# Designing an antibody Fv against an N-acetyltransferase domain-containing protein

Our target is an N-acetyltransferase domain-containing protein, possibly just one domain of it: MQIQITDTVTEDDQNALLTGLRAYNLQFLKTSNFGDLAVYWRDERNEILGGLIGKIKGEWLCIEFLWMHESLRKGGYGTKLMQAAEQTARERGCLHALVDTMSFQALPFYQKNGYQLQMTLEDFPEKGAARHYLSKSF

We start from this Fv, with its heavy chain (HC) and light chain (LC) each numbered sequentially: VH: QVQLQESGAEVMKPGASVKISCKATGYISTESASEWVKQRPGHGLEWIGEIFVGSGLTYYNEKFKGKATFTADTSSNTAYMQLSSLTSEDSAVYYCARIDDDEKYWGQGTTLTVSS VL: DIELTQSPATLSVTPGDSVSLSCRASQSVLNFLHWYQQKSHESPRLLIKYATTLESGIPSRFSGSGSGTDFTLSINSVETEDFGMYFCQQDLDHPFTFGGGTKLEIK

The predicted pose of the binder on its target:
């Protein structure tokens, strides 16, 4: 038995850990509702003008990325991304959503969309910044 | 309070062009979007397209490409729609609407009559 | 284009009645379906956004339901001020489109 310490994560090694973790977790979890969700605004050249990427984890939509090109801000397209993601998540059995955002990013936007602040990590990723975690129940 | 004021009613001859204005007053971003809607008796409501006033980015309903042209003046917070090569089919009430984040405001409508 | 079909075309009621108006989309619009009221010589007035959310300032006798392709606007105990035209509108995909309307009139 040998220890390996590396800064390289291969897909095969990641899958081996995930397979073991899932086998353990199935003893306790009743849900198998896991997967990806993405919503994009695309132009006529199929290039992304804005979008949202998240994961479905049981009854939770976990929003990982949200971005909108500055030319489309204030036109309601950001709210439409949120509405589409939340509605799709509800149709897939979600009852809640989770998002994290930096203190200099879109905290007011999430609060306007009904998200409530749950926790703040100070000095993340560096001193002077913060990371906020917000949730919403559908 | 946000208000949208459209230009007054117009009577035009076939083949002419007309430019309808929609001026926003109150607390609304000049970077918000302006939409245009056509309403004819018996034909319902038709979305013509939208313009983002700050960036000038436009989207047109294919039915109105070549008919409608959107412009904007950020300094006066005014959106414009030009209708070209007018026919009797262009006789309608034209509404502007302004979207600022998740708020939508409507103008009072501009009646256009095209007759010979 | 996404077609929205409203029914009935005309609905005649007595004040105090409760009514339901239907809007059907030719393909799913998720919850991107909004309801407008329009009285003679006035601009459209937003009543319900995102299928179910009551717009600020709109009386609670109005409610919306549905998702995907089938949507309903309900008016509980119609008042005389409610007579007029009602339109559904989708804004999921360009071009945005409106239904043909339902006229709510006094019996």
């Amino acid at each position: 038995m040998q220890i390996q310490i590396t800064d390289t994560v291969t897909e095969d090694d990641q899958n081996a850990l995930l397979t073991g973790l899932r086998a353990y977790n199935l003893q306790f979890l009743k849900t198998s509702n896991f997967g990806d969700l993405a919503v994009y605004w695309r132009d006529e050249r199929n290039e992304i003008l804005g979008g949202l990427i998240g994961k479905i984890k049981g009854e939770w939509l976990c929003i990982e990325f949200l971005w909108m090109h500055e030319s489309l801000r204030k036109g309601g397209y950001g709210t439409k991304l949120m509405q589409a993601a939340e509605q799709t998540a509800r149709e897939r059995g979600c009852l809640h959503a989770l998002v994290d955002t930096m203190s200099f990013q879109a905290l007011p936007f999430y609060q306007k969309n009904g998200y409530q602040l749950q926790m703040t990590l100070e000095d993340f990723p560096e001193k002077g910044a913060a990371r906020h975690y917000l949730s919403k129940s559908f | 309070q946000v208000q949208l004021q459209e230009s007054g009613a117009e009577v035009m001859k076939p083949g002419a062009s007309v430019k309808i204005s929609c001026k926003a007053t109150g607390y609304i971003s000049t970077e918000s979007a302006s939409e245009w809607v056509k309403q004819r008796p018996g034909h319902g409501l038709e979305w013509i397209g939208e313009i983002f006033v700050g960036s000038g980015l436009t989207y047109y309903n294919e039915k109105f490409k070549g008919k409608a042209t959107f412009t904007a003046d950020t300094s006066s917070n005014t959106a414009y729609m030009q209708l070209s090569s007018l026919t009797s089919e262009d006789s309608a009430v034209y509404y502007c609407a302004r979207i600022d984040d998740d708020e939508k405001y409507w103008g009072q409508g501009t009646t256009l009559t095209v007759s010979s | 284009d996404i077609e929205l079909t409203q029914s009935p075309a005309t609905l005649s009621v007595t004040p105090g009645d409760s009514v339901s108006l239907s809007c059907r989309a030719s393909q799913s619009v998720l919850n991107f379906l909004h309801w407008y009221q329009q009285k003679s010589h006035e601009s459209p007035r937003l009543l319900i956004k995102y299928a179910t959310t009551l717009e600020s300032g709109i009386p609670s006798r109005f409610s919306g339901s549905g998702s995907g392709t089938d949507f309903t606007l309900s008016i509980n105990s119609v008042e005389t001020e409610d007579f007029g035209m009602y339109f559904c509108q989708q804004d999921l995909d360009h071009p945005f489109t409106f239904g043909g309307g339902t006229k709510l009139e006094i019996k």

Every structure and binding outcome I describe is a computed prediction rather than a measurement.

## 1. LC F32->Q

We begin in CDR-L1, where LC F32 rests against the target's K80, Q83 and A84. Taken on its own, LC F32->Q appears to favor predicted binding strongly, and this variant becomes the running best.

The glutamine still touches target K80 and now hydrogen-bonds to its backbone, although LC D91 loses its salt bridge to that lysine. My reading is that this helix prefers something slimmer than an aromatic ring, and the hydrogen bond may help too.

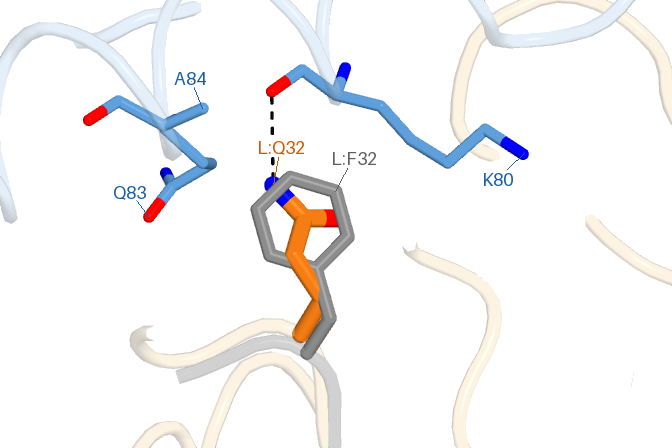
LC F32->Q, with the old side chain in gray, the new one in orange, and target K80, Q83 and A84 in blue. Each close-up shows one of several predicted models, with close polar atoms joined by dashes; the text goes by what most predictions agree on, which may be fewer bonds.

## 2. HC A33->F

In CDR-H1, HC A33 only grazes target K74 and G75. I'd call HC A33->F a predicted loser for binding the target.

The ring reaches target L72, G75 and Y77, but HC F52 loses those very contacts. It seems to displace a neighbor that was already doing the job.

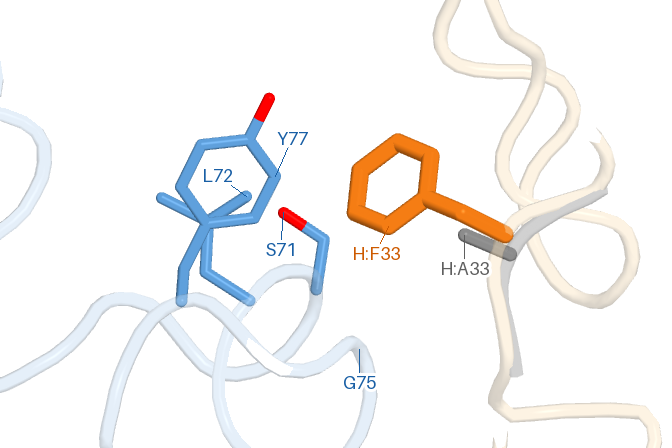
HC A33->F beside target S71, L72, G75 and Y77.

## 3. HC E31->D/A33->F

Now the same alanine substitution comes with a shorter acid at HC E31, a CDR-H1 residue lying against target K74. Carrying HC E31->D/A33->F, the binder is impaired in predicted binding relative to the running best.

The aspartate keeps that lysine contact, while the ring again takes target G75 and Y77 from HC F52. I suspect the same crowding, though the aspartate's own effect isn't isolated.

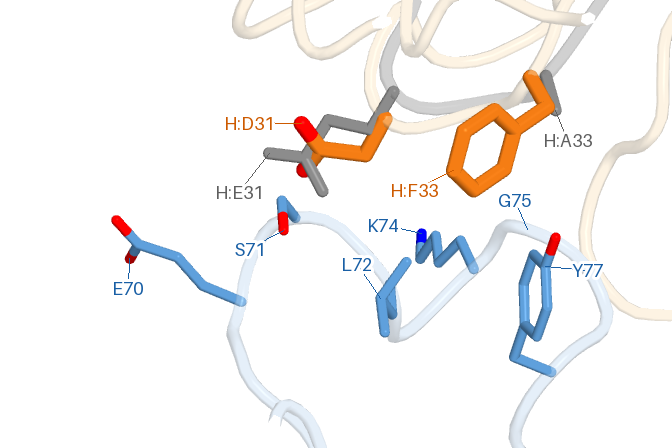
HC E31->D/A33->F with target E70, S71, L72, K74, G75 and Y77.

## 4. HC A33->G/S55->I

HC A33 skims target K74 and G75, and HC S55, in CDR-H2, touches target S71. As long as HC A33->G/S55->I is included, the binder is expected to track the running best closely, so we keep neither substitution.

The pose shifts, with the isoleucine meeting target L49, H69 and L72, and the glycine just brushing Y77. Contacts lapse elsewhere, including that of HC E31 with target K74, so gains and losses may cancel.

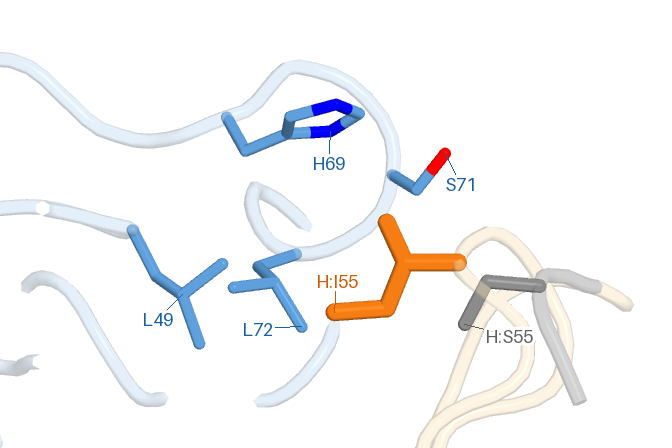
HC S55->I near target L49, H69, S71 and L72, with the old binder laid onto the new pose.

## 5. HC D101->L

In CDR-H3, HC D101 makes a backbone-to-backbone hydrogen bond with target K74 and salt bridges with K74 and K112. What HC D101->L produces is weaker predicted binding.

Leucine bonds through its backbone to target K74 and G76, but it cannot form salt bridges. A greasy side chain is probably a poor partner for these lysines.

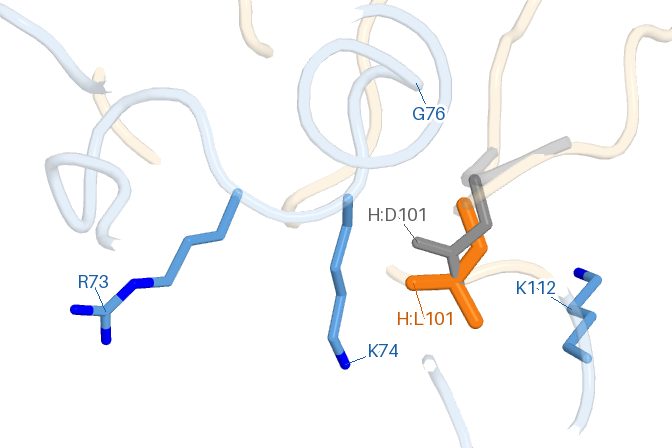
HC D101->L among target R73, K74, G76 and K112.

## 6. HC E31->D/F52->L

HC E31 leans on target K74, while HC F52, in CDR-H2, covers target L72, G75 and Y77. Taken as a pair, HC E31->D/F52->L appears to favor predicted binding, and both substitutions enter the running best.

The aspartate adds a salt bridge to target R73, and the leucine retains L72 and Y77. HC D100 now pairs with target K74, and HC S55 hydrogen-bonds to the backbone of target S71, although HC D101 loses its bridge to target K112. Better charge pairing along this basic loop may explain the gain, but I can't credit either substitution alone.

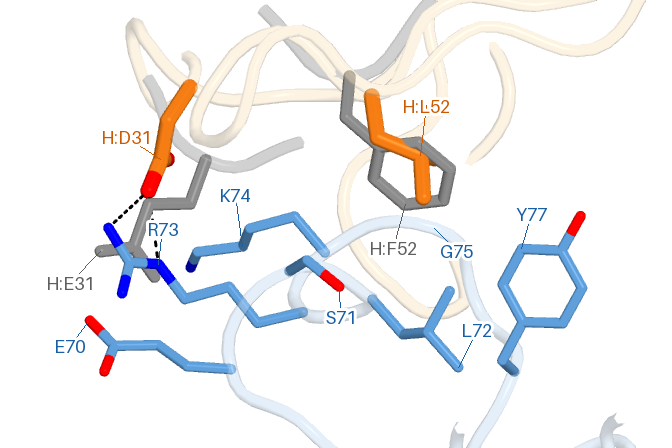
HC E31->D/F52->L with target E70, S71, L72, R73, K74, G75 and Y77.

## 7. HC A33->F

With the smaller HC L52 next door, we return to HC A33, still in faint contact with target K74 and G75. I'd call HC A33->F a heavy loser for predicted binding.

The ring settles on target L72, G75 and Y77. HC L52 gives up target L72 and Y77, and HC D31 loses its bridge to target R73. Shrinking the neighbor apparently doesn't relieve the competition.

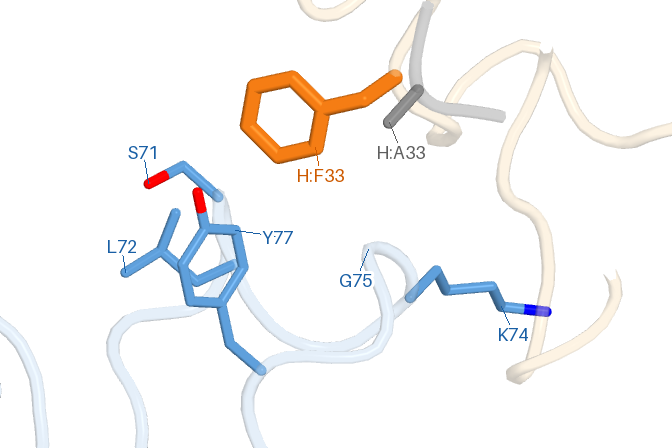
HC A33->F against target S71, L72, K74, G75 and Y77.

## 8. LC V29->T

LC V29, in CDR-L1, has no lasting contact with the target. Carrying LC V29->T, the binder is predicted to bind less well than the running best.

Threonine makes no lasting contact either, so the contacts don't explain this result. Possibly the hydrophobic valine helps support the loop.

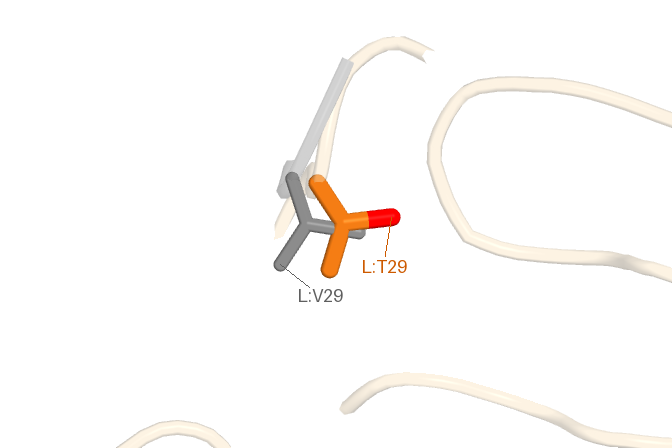
LC V29->T, with no target residue close enough to draw.

## 9. HC V53->L

HC V53 sits in CDR-H2 without consistently touching the target. As long as HC V53->L is included, the binder is expected to underperform the running best.

Leucine also stays off the target, yet the salt bridges from HC D31 to target R73 and from HC D100 to target K74 disappear. HC D101 regains target K112. I infer that the longer side chain nudges the surrounding loops.

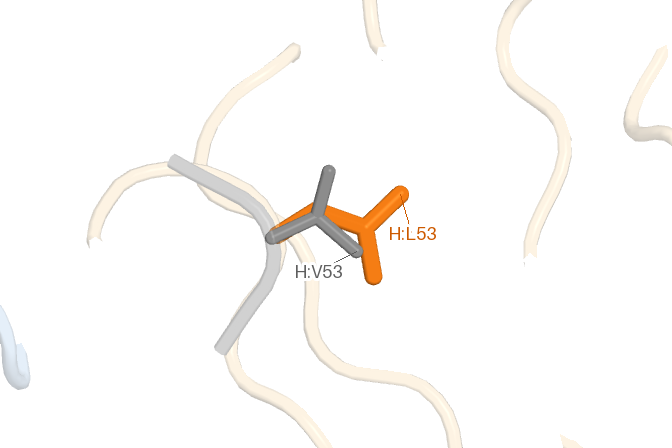
HC V53->L, with no target residue within drawing range.

## 10. LC N31->S

Back in CDR-L1, LC N31 hydrogen-bonds to target Q83 and lies against Q87. What LC N31->S produces is much weaker modelled binding.

Serine keeps the contact with target Q87 but loses the bond to Q83, and the heavy chain's hold on target K74 loosens. Serine is probably too short to stand in for the amide.

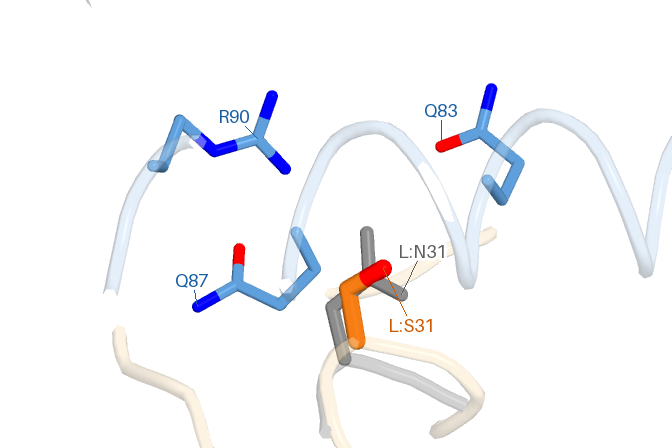
LC N31->S facing target Q83, Q87 and R90.

## 11. HC A33->F/I99->T

HC I99, in CDR-H3, rests on target G75, while HC A33 brushes that glycine and target K74. Taken together, HC A33->F/I99->T appears to disfavor predicted binding strongly.

Threonine has no stable contact. The ring again occupies target L72, G75 and Y77, and HC L52 loses the tyrosine. Since the ring alone does great harm in variant 7, I can't tell what threonine contributes.

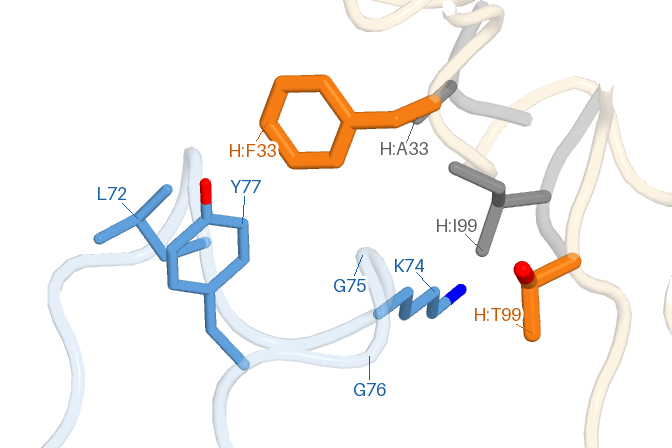
HC A33->F/I99->T with target L72, K74, G75, G76 and Y77.

## 12. HC G54->A / LC F96->Y

HC G54, in CDR-H2, makes no persistent contact, and LC F96, in CDR-L3, only just reaches target Y77 and K80. I'd call HC G54->A / LC F96->Y a loser for computed binding.

The tyrosine hydrogen-bonds to target K80, and the alanine stays off the target. Nearby, HC L52 loses target Y77, and HC S55 loses its bond to target S71. Perhaps CDR-H2 needs glycine's flexibility, but this pair doesn't separate the effects.

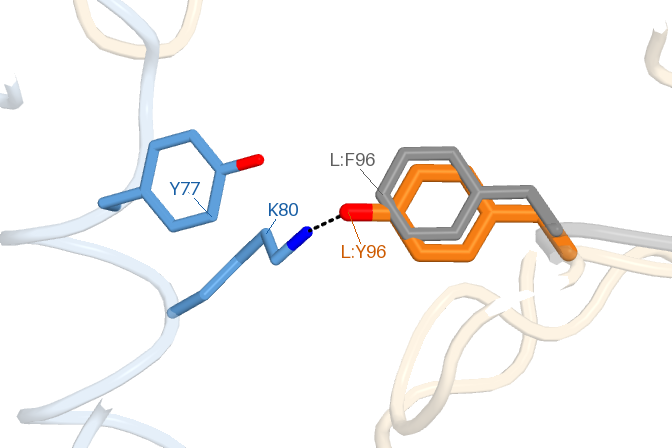
LC F96->Y beside target Y77 and K80.

## 13. HC S29->A

HC S29, in CDR-H1, sits against target K74. Carrying HC S29->A, the binder is essentially unchanged in predicted binding, and the running best stands.

Alanine only grazes the lysine, and LC Y50 loses touch with target K80. The serine's hydroxyl seems to contribute little.

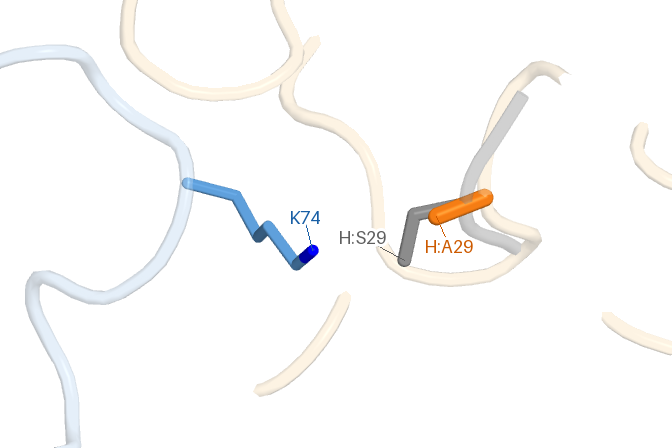
HC S29->A next to target K74.

## 14. LC Q32->I/F96->Y

LC Q32 touches target K80 and bonds to its backbone, while LC F96 lightly contacts target Y77 and K80. As long as LC Q32->I/F96->Y is included, the binder is predicted to outbind the running best, so we carry both forward.

Isoleucine gives up the backbone bond but fits against target K80 and Q83, so that bond looks dispensable. The tyrosine hydrogen-bonds to target Y77 and K80, plausibly anchoring CDR-L3 to the helix. Still, it also appears in the losing variant 12, and neither substitution is tested alone.

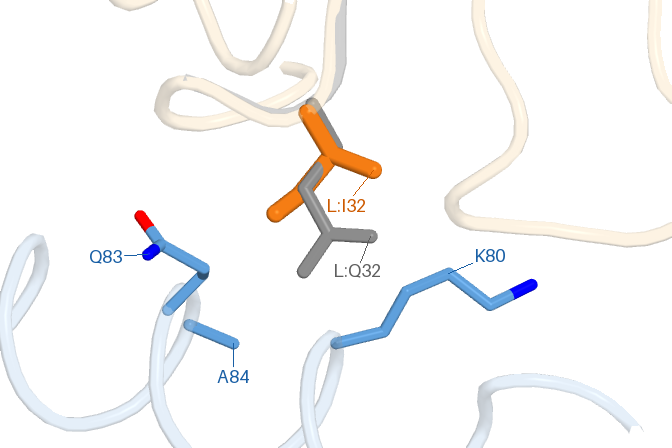
LC Q32->I alongside target K80, Q83 and A84.

## 15. HC D31->E/I99->T

HC D31 bridges to target R73 and touches K74, and HC I99 covers target G75. What HC D31->E/I99->T produces is weaker binding in the prediction.

Glutamate keeps target K74 but loses the R73 bridge, and threonine merely skims K74, G75 and G76. HC D100 also loses its bridge to target K74. The longer acid, the reduced hydrophobic contact, or both could be responsible.

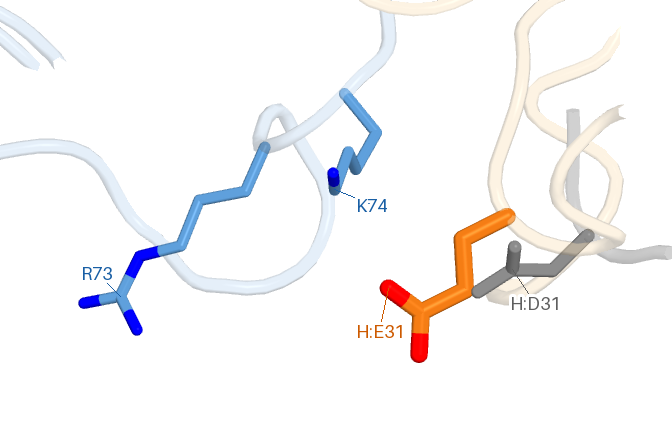
HC D31->E near target R73 and K74.

## 16. LC Y50->R/L92->W

LC Y50, in CDR-L2, lies across target T79, K80 and Q83, while LC L92, in CDR-L3, hardly reaches target W41. Taken as a pair, LC Y50->R/L92->W appears to disfavor predicted binding severely.

The complex can't be modelled reliably, so there are no new contacts to interpret. Arginine might be repelled by target K80, or tryptophan might be too bulky, but both ideas are conjecture.

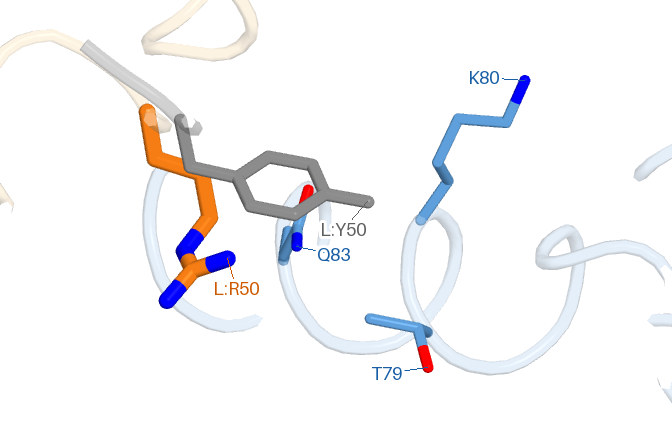
LC Y50->R with target T79, K80 and Q83.

## What this target wants

The overall best is variant 14, which differs from the start by HC E31->D/F52->L and LC F32->I/F96->Y. It is predicted to bind far better than the starting Fv, and its interface is modelled with confidence.

Here is its sequence: VH: QVQLQESGAEVMKPGASVKISCKATGYISTDSASEWVKQRPGHGLEWIGEILVGSGLTYYNEKFKGKATFTADTSSNTAYMQLSSLTSEDSAVYYCARIDDDEKYWGQGTTLTVSS VL: DIELTQSPATLSVTPGDSVSLSCRASQSVLNILHWYQQKSHESPRLLIKYATTLESGIPSRFSGSGSGTDFTLSINSVETEDFGMYFCQQDLDHPYTFGGGTKLEIK

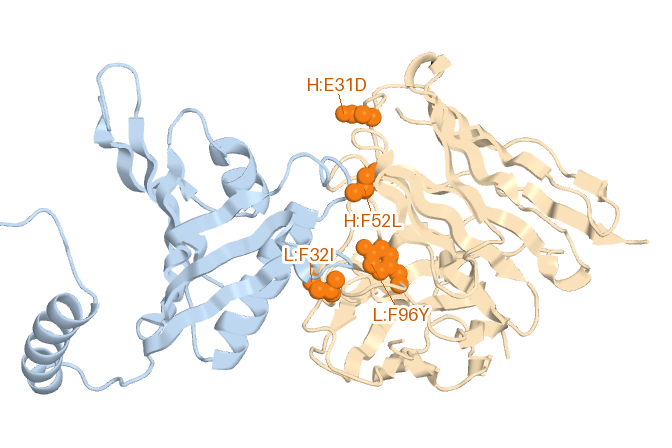
The whole final complex, with the target in pale blue, the binder in pale orange, and side chains that differ from the start as orange spheres.

Along the target loop from S71 to G76, the predictions favor short acids facing the basic residues. HC D31 pairs with target R73, HC D100 with target K74, and HC D102 with the nearby target K112, while HC D101 holds the backbone of target K74. They also favor moderately sized hydrophobic side chains, with HC L52 on target L72 and Y77, and HC I99 on target G75, although those positions change only in pairs.

Along the target helix from Y77 to Q87, they favor hydrogen-bonding groups with enough reach. HC E50, LC H94 and LC Y96 bond to target Y77, LC Y96 and the backbone of LC D91 to target K80, and LC N31 to target Q83. LC L30, LC Y50 and a nonaromatic side chain at LC 32 supply the close fit against this helix.

The predictions argue against phenylalanine at HC 33, leucine at HC 101, serine at LC 31, and the pair LC Y50->R/L92->W. They also favor leaving LC V29 and HC V53 alone, since even conservative substitutions at these noncontacting positions weaken predicted binding.